Interviewer: The target is a globin-sensor domain-containing protein from Vitreoscilla.

Target sequence: MSFNITTTDDADLAEFLSHNGFSQIDADCLQTLFPLVSPALPAMTEAFYERILNSDAMRPFVEGKVDSLKQTHLRWMGMLFSGPFDDQFVKIHEHIGEVHLKQKIPPLFVAASMAFLRAEMPKLLTPDLLAKTSYQYADCTASLLRLIDLCQFLVDRTYYRSLMDLLGISPKLFLRLMTTSKTQ

Starting minibinder: GVDADTLIMRAQAFSFLFSRLVQKFPVAQSDINALNSQAAKFNKAKAVAVKASEKAEKSGTKKDKKEAQRLADAADKIYQKLKKLFYAVVDKQ

Predicted structure:
Amino acid sequence: MSFNITTTDDADLAEFLSHNGFSQIDADCLQTLFPLVSPALPAMTEAFYERILNSDAMRPFVEGKVDSLKQTHLRWMGMLFSGPFDDQFVKIHEHIGEVHLKQKIPPLFVAASMAFLRAEMPKLLTPDLLAKTSYQYADCTASLLRLIDLCQFLVDRTYYRSLMDLLGISPKLFLRLMTTSKTQ
Amino acid sequence: GVDADTLIMRAQAFSFLFSRLVQKFPVAQSDINALNSQAAKFNKAKAVAVKASEKAEKSGTKKDKKEAQRLADAADKIYQKLKKLFYAVVDKQ
């Protein structure tokens, strides 16, 4: 099985997955798509960085290191389809969140990057491509969006956990500041 | 030991958290004044530590690196007092 994420000691991840719905069905879909979409991923990486380089706000975070970042990003996009979607996948995305805080990359960057992928990756799922599979466009798109949302959840959560560690404040105190009611 | 980049990030992030506290809760003015006073002490100590860190990076000497670390540790102690006060104020809400 290529979907095997442990949630025993992670109530928030368990709660997220109960709403998100990513399962082995989605993993099977994405892994079936991988050899079919893989040839288009380099061009998507180029388009992704072209958008960033044309943004005055985001360009400073990639200037001087674009070639290495493209290679890393291409490998990451491949992982979104190839899996496996397990505890190591979770740790990889948690590490991405830690690095973003250390590099002082604002959360806007992650949000904008994921928004680009949500808009562009479904376009890879052409009728000719899907005719080579047993999958319908709507189901494959749902699987892809579930995964992108899982990735963003892990990256963003870890960004804030790392910030709390840096500040020396507890998750309970942080939650009190973000709400006006009792924390769970 | 704490470094200058950590101190800079703490100052920025604490300012945000302080804003959230006063936006969300009817914090007593005396507590706001106390937090502002302690934050000012931290920001002064941070500025001194950051300047010493910049000097140490330029010179590369052991003497300057030791002084930069001493000042960063002093700023960290002041930050811990700020954090304790912040917790106490949040606990009142």

Designer: All structures and outcomes here are computed rather than measured, so experiments could show different effects on binding.

Interviewer: The first variant makes Y79M and F86Y in the binder's third helix. What do the original residues touch?

Designer: Y79 rests against the target's L167 and hydrogen-bonds to its backbone, while F86 contacts target L177. The pair is predicted to be strongly deleterious, and the variant has no reliable placement on the target. Methionine cannot reproduce tyrosine's hydrogen bond, and position 86 gains a polar group near a leucine, so either edit could contribute. The starting design remains the parent.

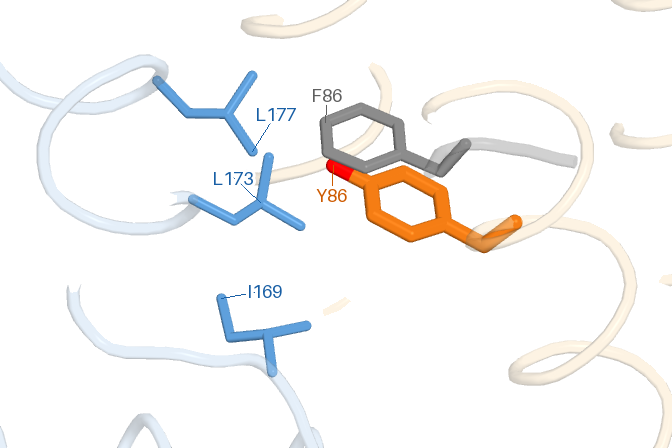
F86Y near target I169, L173 and L177, with the old side chain gray, the new one orange and target residues blue. Each close-up shows one of several predicted models, with close polar atoms joined by dashes; the text counts only contacts that most of the models share.

Interviewer: What about F86Y alone, at that same contact with L177?

Designer: It is predicted to be deleterious, though less so than the pair, which suggests Y79M adds harm. Again the binding arrangement is uncertain. The added hydroxyl may be costly to bury against a nonpolar surface.

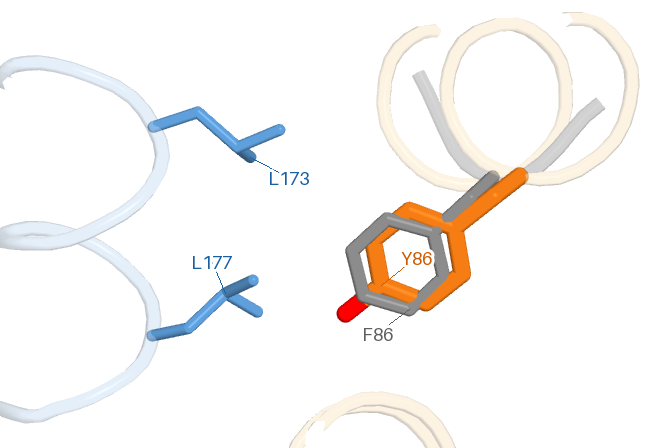
F86Y with target L173 and L177.

Interviewer: How do Q12E and F16K fare in the first helix?

Designer: Q12 has no lasting target contact, and F16 touches the target's M178. The prediction for this pair is beneficial, making it the new parent. E12 forms a salt bridge with target K104, while K16 has no steady partner. Binder L17 trades target F174 for I169, and binder R20 gains a hydrogen bond to the backbone of target T179. The charge pairing is a plausible reason, but neither edit is tested alone.

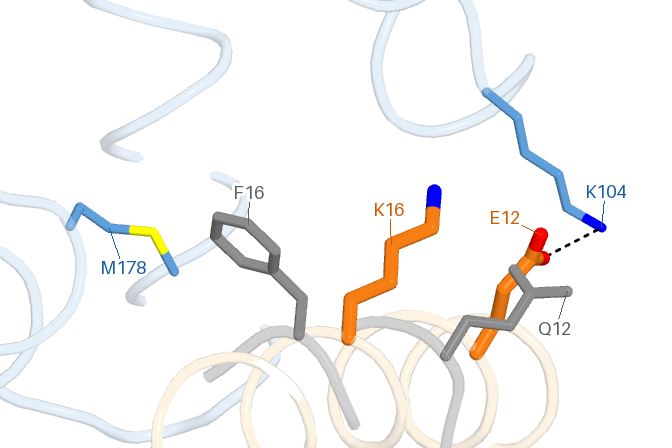
Q12E and F16K with target K104 and M178.

Interviewer: And Y87H, in the third helix?

Designer: Y87 lies against the target's I169 and L173 and hydrogen-bonds to the backbone of its S170. Histidine is predicted to be deleterious. It keeps the nonpolar contacts but loses that bond, probably because it is too short. Binder L17 also leaves I169, although binder K24 gains a bond to the backbone of target T179.

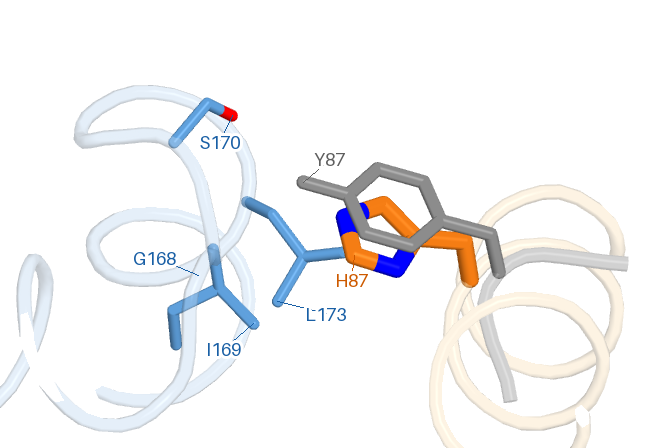
Y87H with target G168, I169, S170 and L173.

Interviewer: What happens with F86I and V90Y together?

Designer: F86 meets target L177, and V90 touches target L173 while its backbone hydrogen-bonds to target R176. A large deleterious effect is predicted, with no dependable docking. Isoleucine may fill the aromatic ring's space poorly, or tyrosine may crowd position 90.

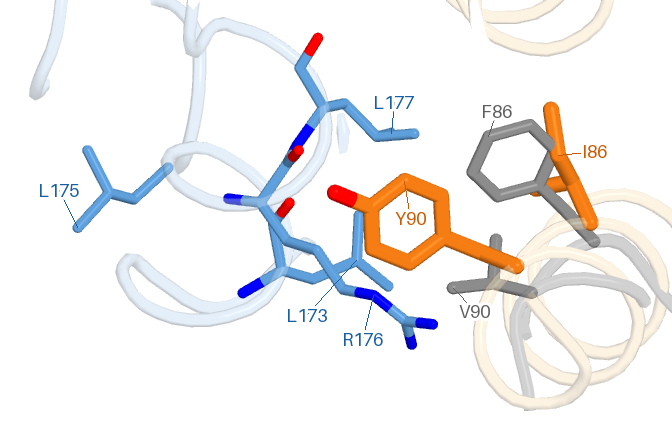
V90Y and F86I laid onto the parent's pose, with target L173, L175, R176 and L177.

Interviewer: Suppose two first-helix arginines change, with R10Q and R20M.

Designer: R10 contacts the target's L166 and hydrogen-bonds to its backbone. R20 does likewise with L177 and also bonds to the T179 backbone. Replacing both is predicted to be highly deleterious, and the complex becomes uncertain. Arginine's long reach to backbone oxygens may matter, though this variant cannot say at which position.

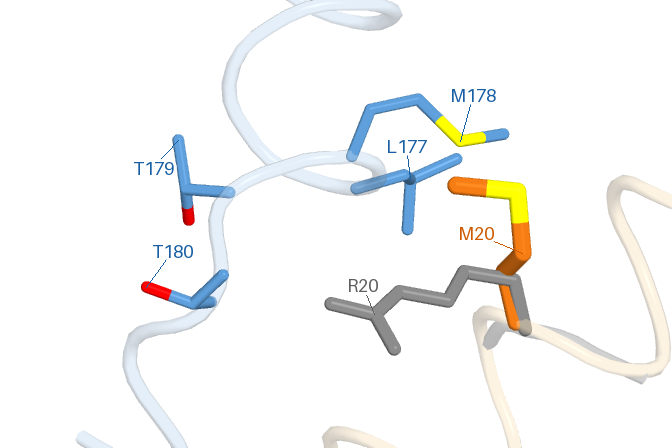
R20M laid onto the parent's pose, with target L177, M178, T179 and T180.

Interviewer: What do L17V and K24Q do on that helix?

Designer: L17 sits against target I169 and L177. K24 also touches L177, and hydrogen-bonds to target T179 and the backbones of R176 and S181. The combination is predicted to be severely deleterious, with no trustworthy bound structure. Both replacements are shorter, so they may fall short of their partners.

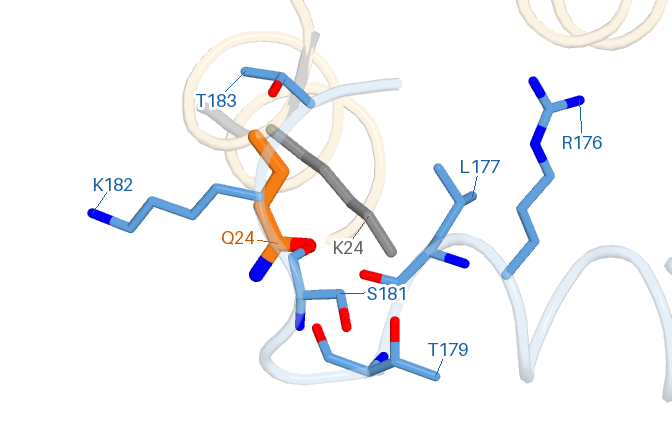
K24Q laid onto the parent's pose, with target R176, L177, T179, S181, K182 and T183.

Interviewer: How about F14W, also in the first helix?

Designer: F14 only grazes the target's L167. The larger ring is predicted to be deleterious, so the parent stays. W14 makes the same faint contact, which leaves the result unexplained.

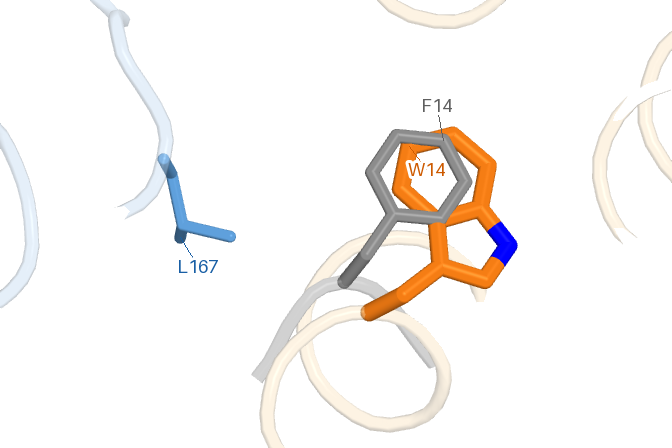
F14W with target L167.

Interviewer: And V90A, near the end of the third helix?

Designer: V90 has its side chain on target L173 and its backbone bonded to target R176. Alanine is predicted to be beneficial and is carried forward. It gives up L173 but keeps the backbone bond, and binder L17 gains contact with target L167. A smaller side chain may let the helices settle better, and alanine also favors a helix more than valine does.

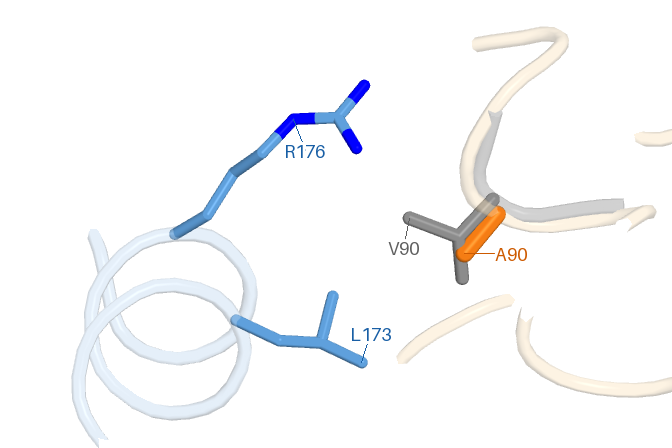
V90A with target L173 and R176.

Interviewer: What if A90V restores the valine, along with F25L?

Designer: A90 has just its backbone bond to target R176, and F25, in a binder loop, touches target R176 and T183. The predicted effect is neutral, so the parent keeps F25 and A90. L25 contacts target L177 and T180, while V90 touches L173 and R176 and retains the bond. Binder F14 gains target L167, and binder L21 loses L177. The edits may offset each other.

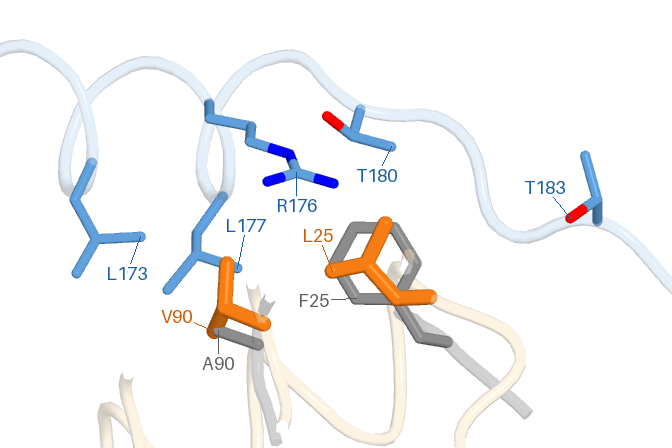
F25L and A90V with target L173, R176, L177, T180 and T183.

Interviewer: What comes of L21K with F86L?

Designer: L21, in the first helix, touches target L177, and F86 now spans target L173 and L177. This variant is predicted to be strongly deleterious. K21 finds no stable partner, and L86 keeps only L173. Binder L17 loses target L167 and I169, and binder R20 loses its bond to L177, although binder K83 gains interactions with target G168 and I169. Uncovering L177 from both helices is a likely cause.

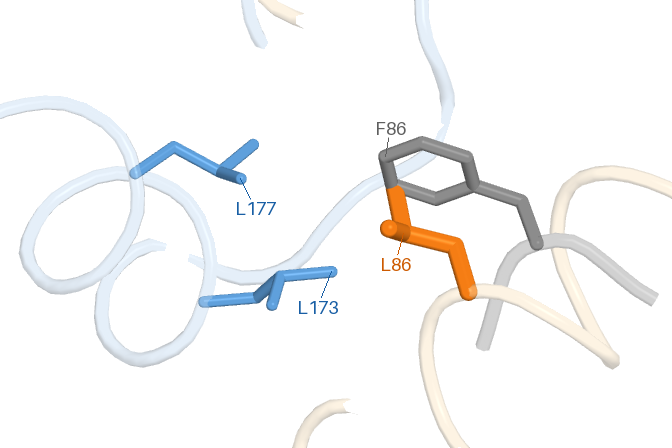
F86L with target L173 and L177.

Interviewer: Does T61S, in a binder loop, change anything?

Designer: T61 has no regular contact with the target. The edit is predicted to be neutral and is not kept. Serine makes none either, as expected this far from the interface.

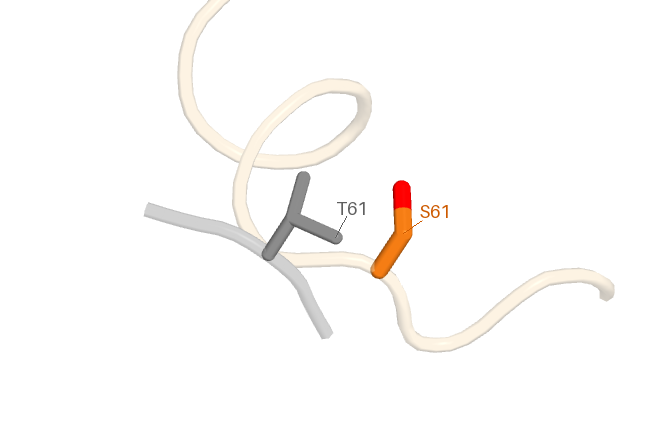
T61S, with no target residue close enough to draw.

Interviewer: What about K83Q in the third helix?

Designer: K83 leans on the target's G168. The prediction for glutamine is deleterious, even though it keeps that contact and adds a hydrogen bond to the G168 backbone. The contacts don't explain this, and they show that an extra hydrogen bond need not improve a design.

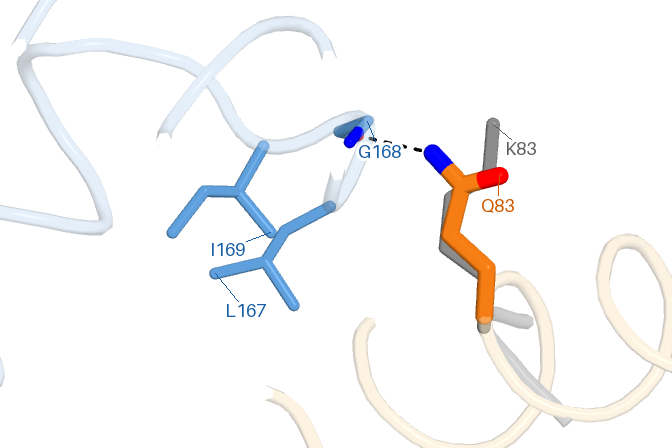
K83Q with target L167, G168 and I169.

Interviewer: And V48K in the second helix?

Designer: V48 lies away from the target. Lysine is predicted to be neutral, leaving the parent unchanged. It also stays clear of the target, which probably explains why the charge is tolerated.

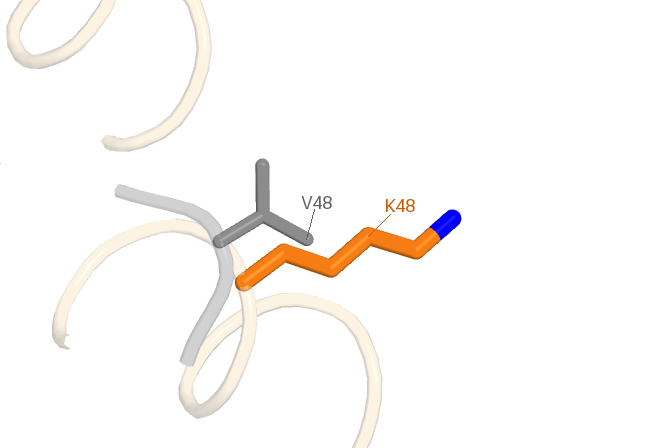
V48K, with no target residue near enough to show.

Interviewer: How do R10H and E12L turn out?

Designer: R10 touches target L166 and bonds to its backbone, and E12 has the salt bridge to target K104. Together the edits are predicted to be very deleterious, with no convincing placement. Histidine lacks arginine's reach and leucine cannot pair with a charge, so both interactions may be lost.

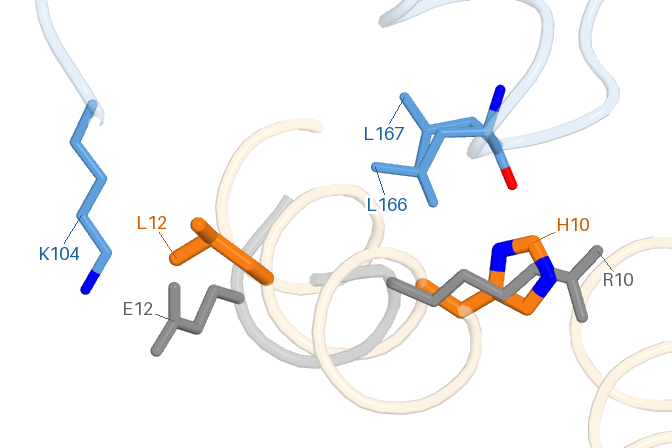
R10H and E12L laid onto the parent's pose, with target K104, L166 and L167.

Interviewer: What about E12W and A13W?

Designer: E12 pairs with target K104, and A13 touches only target L167. The double edit is predicted to be beneficial and becomes the parent. W12 rests against K104, while W13 spreads across target L101, K104, Y159, L163, L166 and L167. Covering this mostly nonpolar patch may outweigh losing the salt bridge, though neither tryptophan can take sole credit.

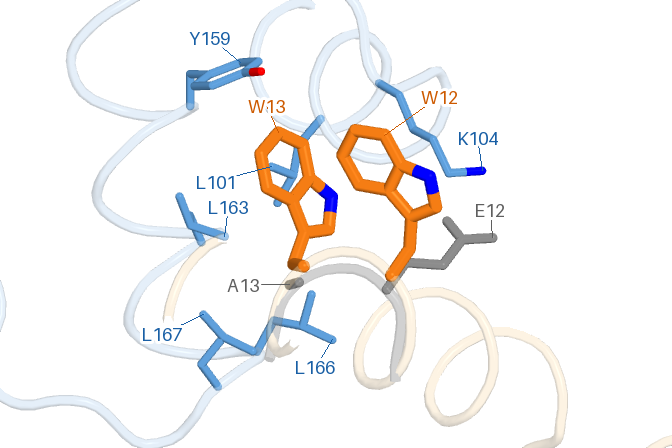
A13W and E12W with target L101, K104, Y159, L163, L166 and L167.

Interviewer: Then what happens with W13A and R20M?

Designer: W13 covers that patch, and R20 touches target L177 and bonds to its backbone. This pair is predicted to be neutral, so W13 and R20 stay. A13 reaches only L167, and M20 lies against target L177 and M178. Binder M9 gains K104 and W12 gains L101, while binder F86 loses target I169. These shifts may compensate for the missing ring. Neither W13 nor R20 appears indispensable here, which hints that R10Q matters in the earlier arginine pair, although the parents differ.

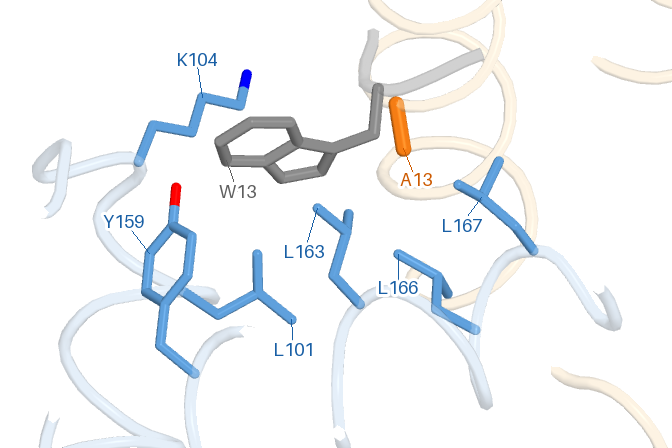
W13A with target L101, K104, Y159, L163, L166 and L167.

Interviewer: And F25W with Y79M?

Designer: F25 just brushes target R176, L177 and T183, while Y79 contacts target L167 and bonds to its backbone. The predicted outcome is deleterious by a wide margin. W25 sits more firmly on R176 and L177, but M79 has no steady contact. Binder W13 loses target K104, and binder F86 loses target I169. Losing the tyrosine is the likelier cause, consistent with the first variant, though Y79M is never tested alone.

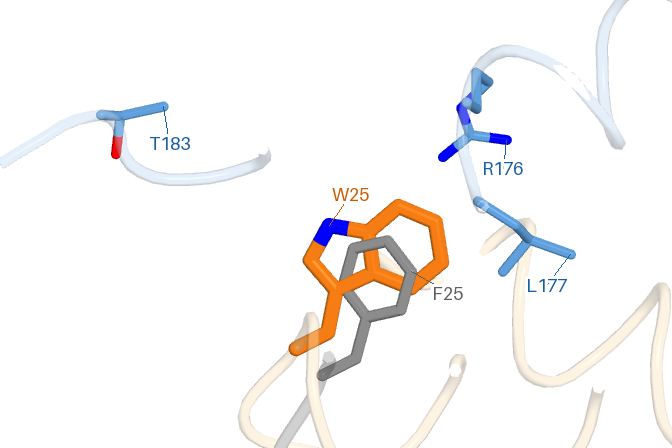
F25W with target R176, L177 and T183.

Interviewer: Which design is best overall?

Designer: The parent carrying Q12W, A13W, F16K and V90A relative to the start. It is predicted to be far better than the starting design, with a confidently modelled interface.

Final sequence: GVDADTLIMRAWWFSKLFSRLVQKFPVAQSDINALNSQAAKFNKAKAVAVKASEKAEKSGTKKDKKEAQRLADAADKIYQKLKKLFYAVADKQ

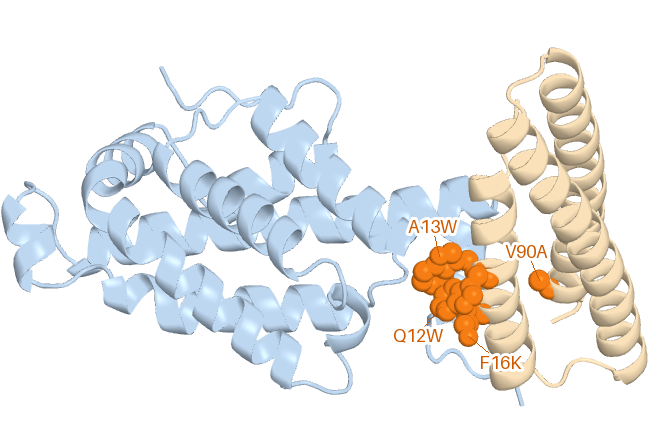
The final complex, with the target pale blue, the binder pale orange and side chains that differ from the start as orange spheres.

Interviewer: What does this target want from a binder?

Designer: The predictions favor nonpolar cover for the target's L166, L167, I169, L173 and L177, combined with hydrogen bonds to its exposed backbone. On the binder's first helix, M9, W12 and W13 cover the area around target L101 and K104, although alanine at 13 is tolerated alongside M20. Leucines at 17 and 21 meet target L177, and the long side chains of R10, R20 and K24 reach the target's backbone. Most evidence on this helix comes from paired edits, so individual roles are less certain.

On the third helix, the predictions favor tyrosines at 79 and 87 for both surface contact and backbone bonding, lysine at 83, phenylalanine at 86 and a small residue at 90. They argue against a hydroxyl at 86, histidine at 87, glutamine at 83 and tryptophan at 14. Less certainly, they warn against replacing R10 or Y79, and against shortening or charging the nonpolar side chains around target L177.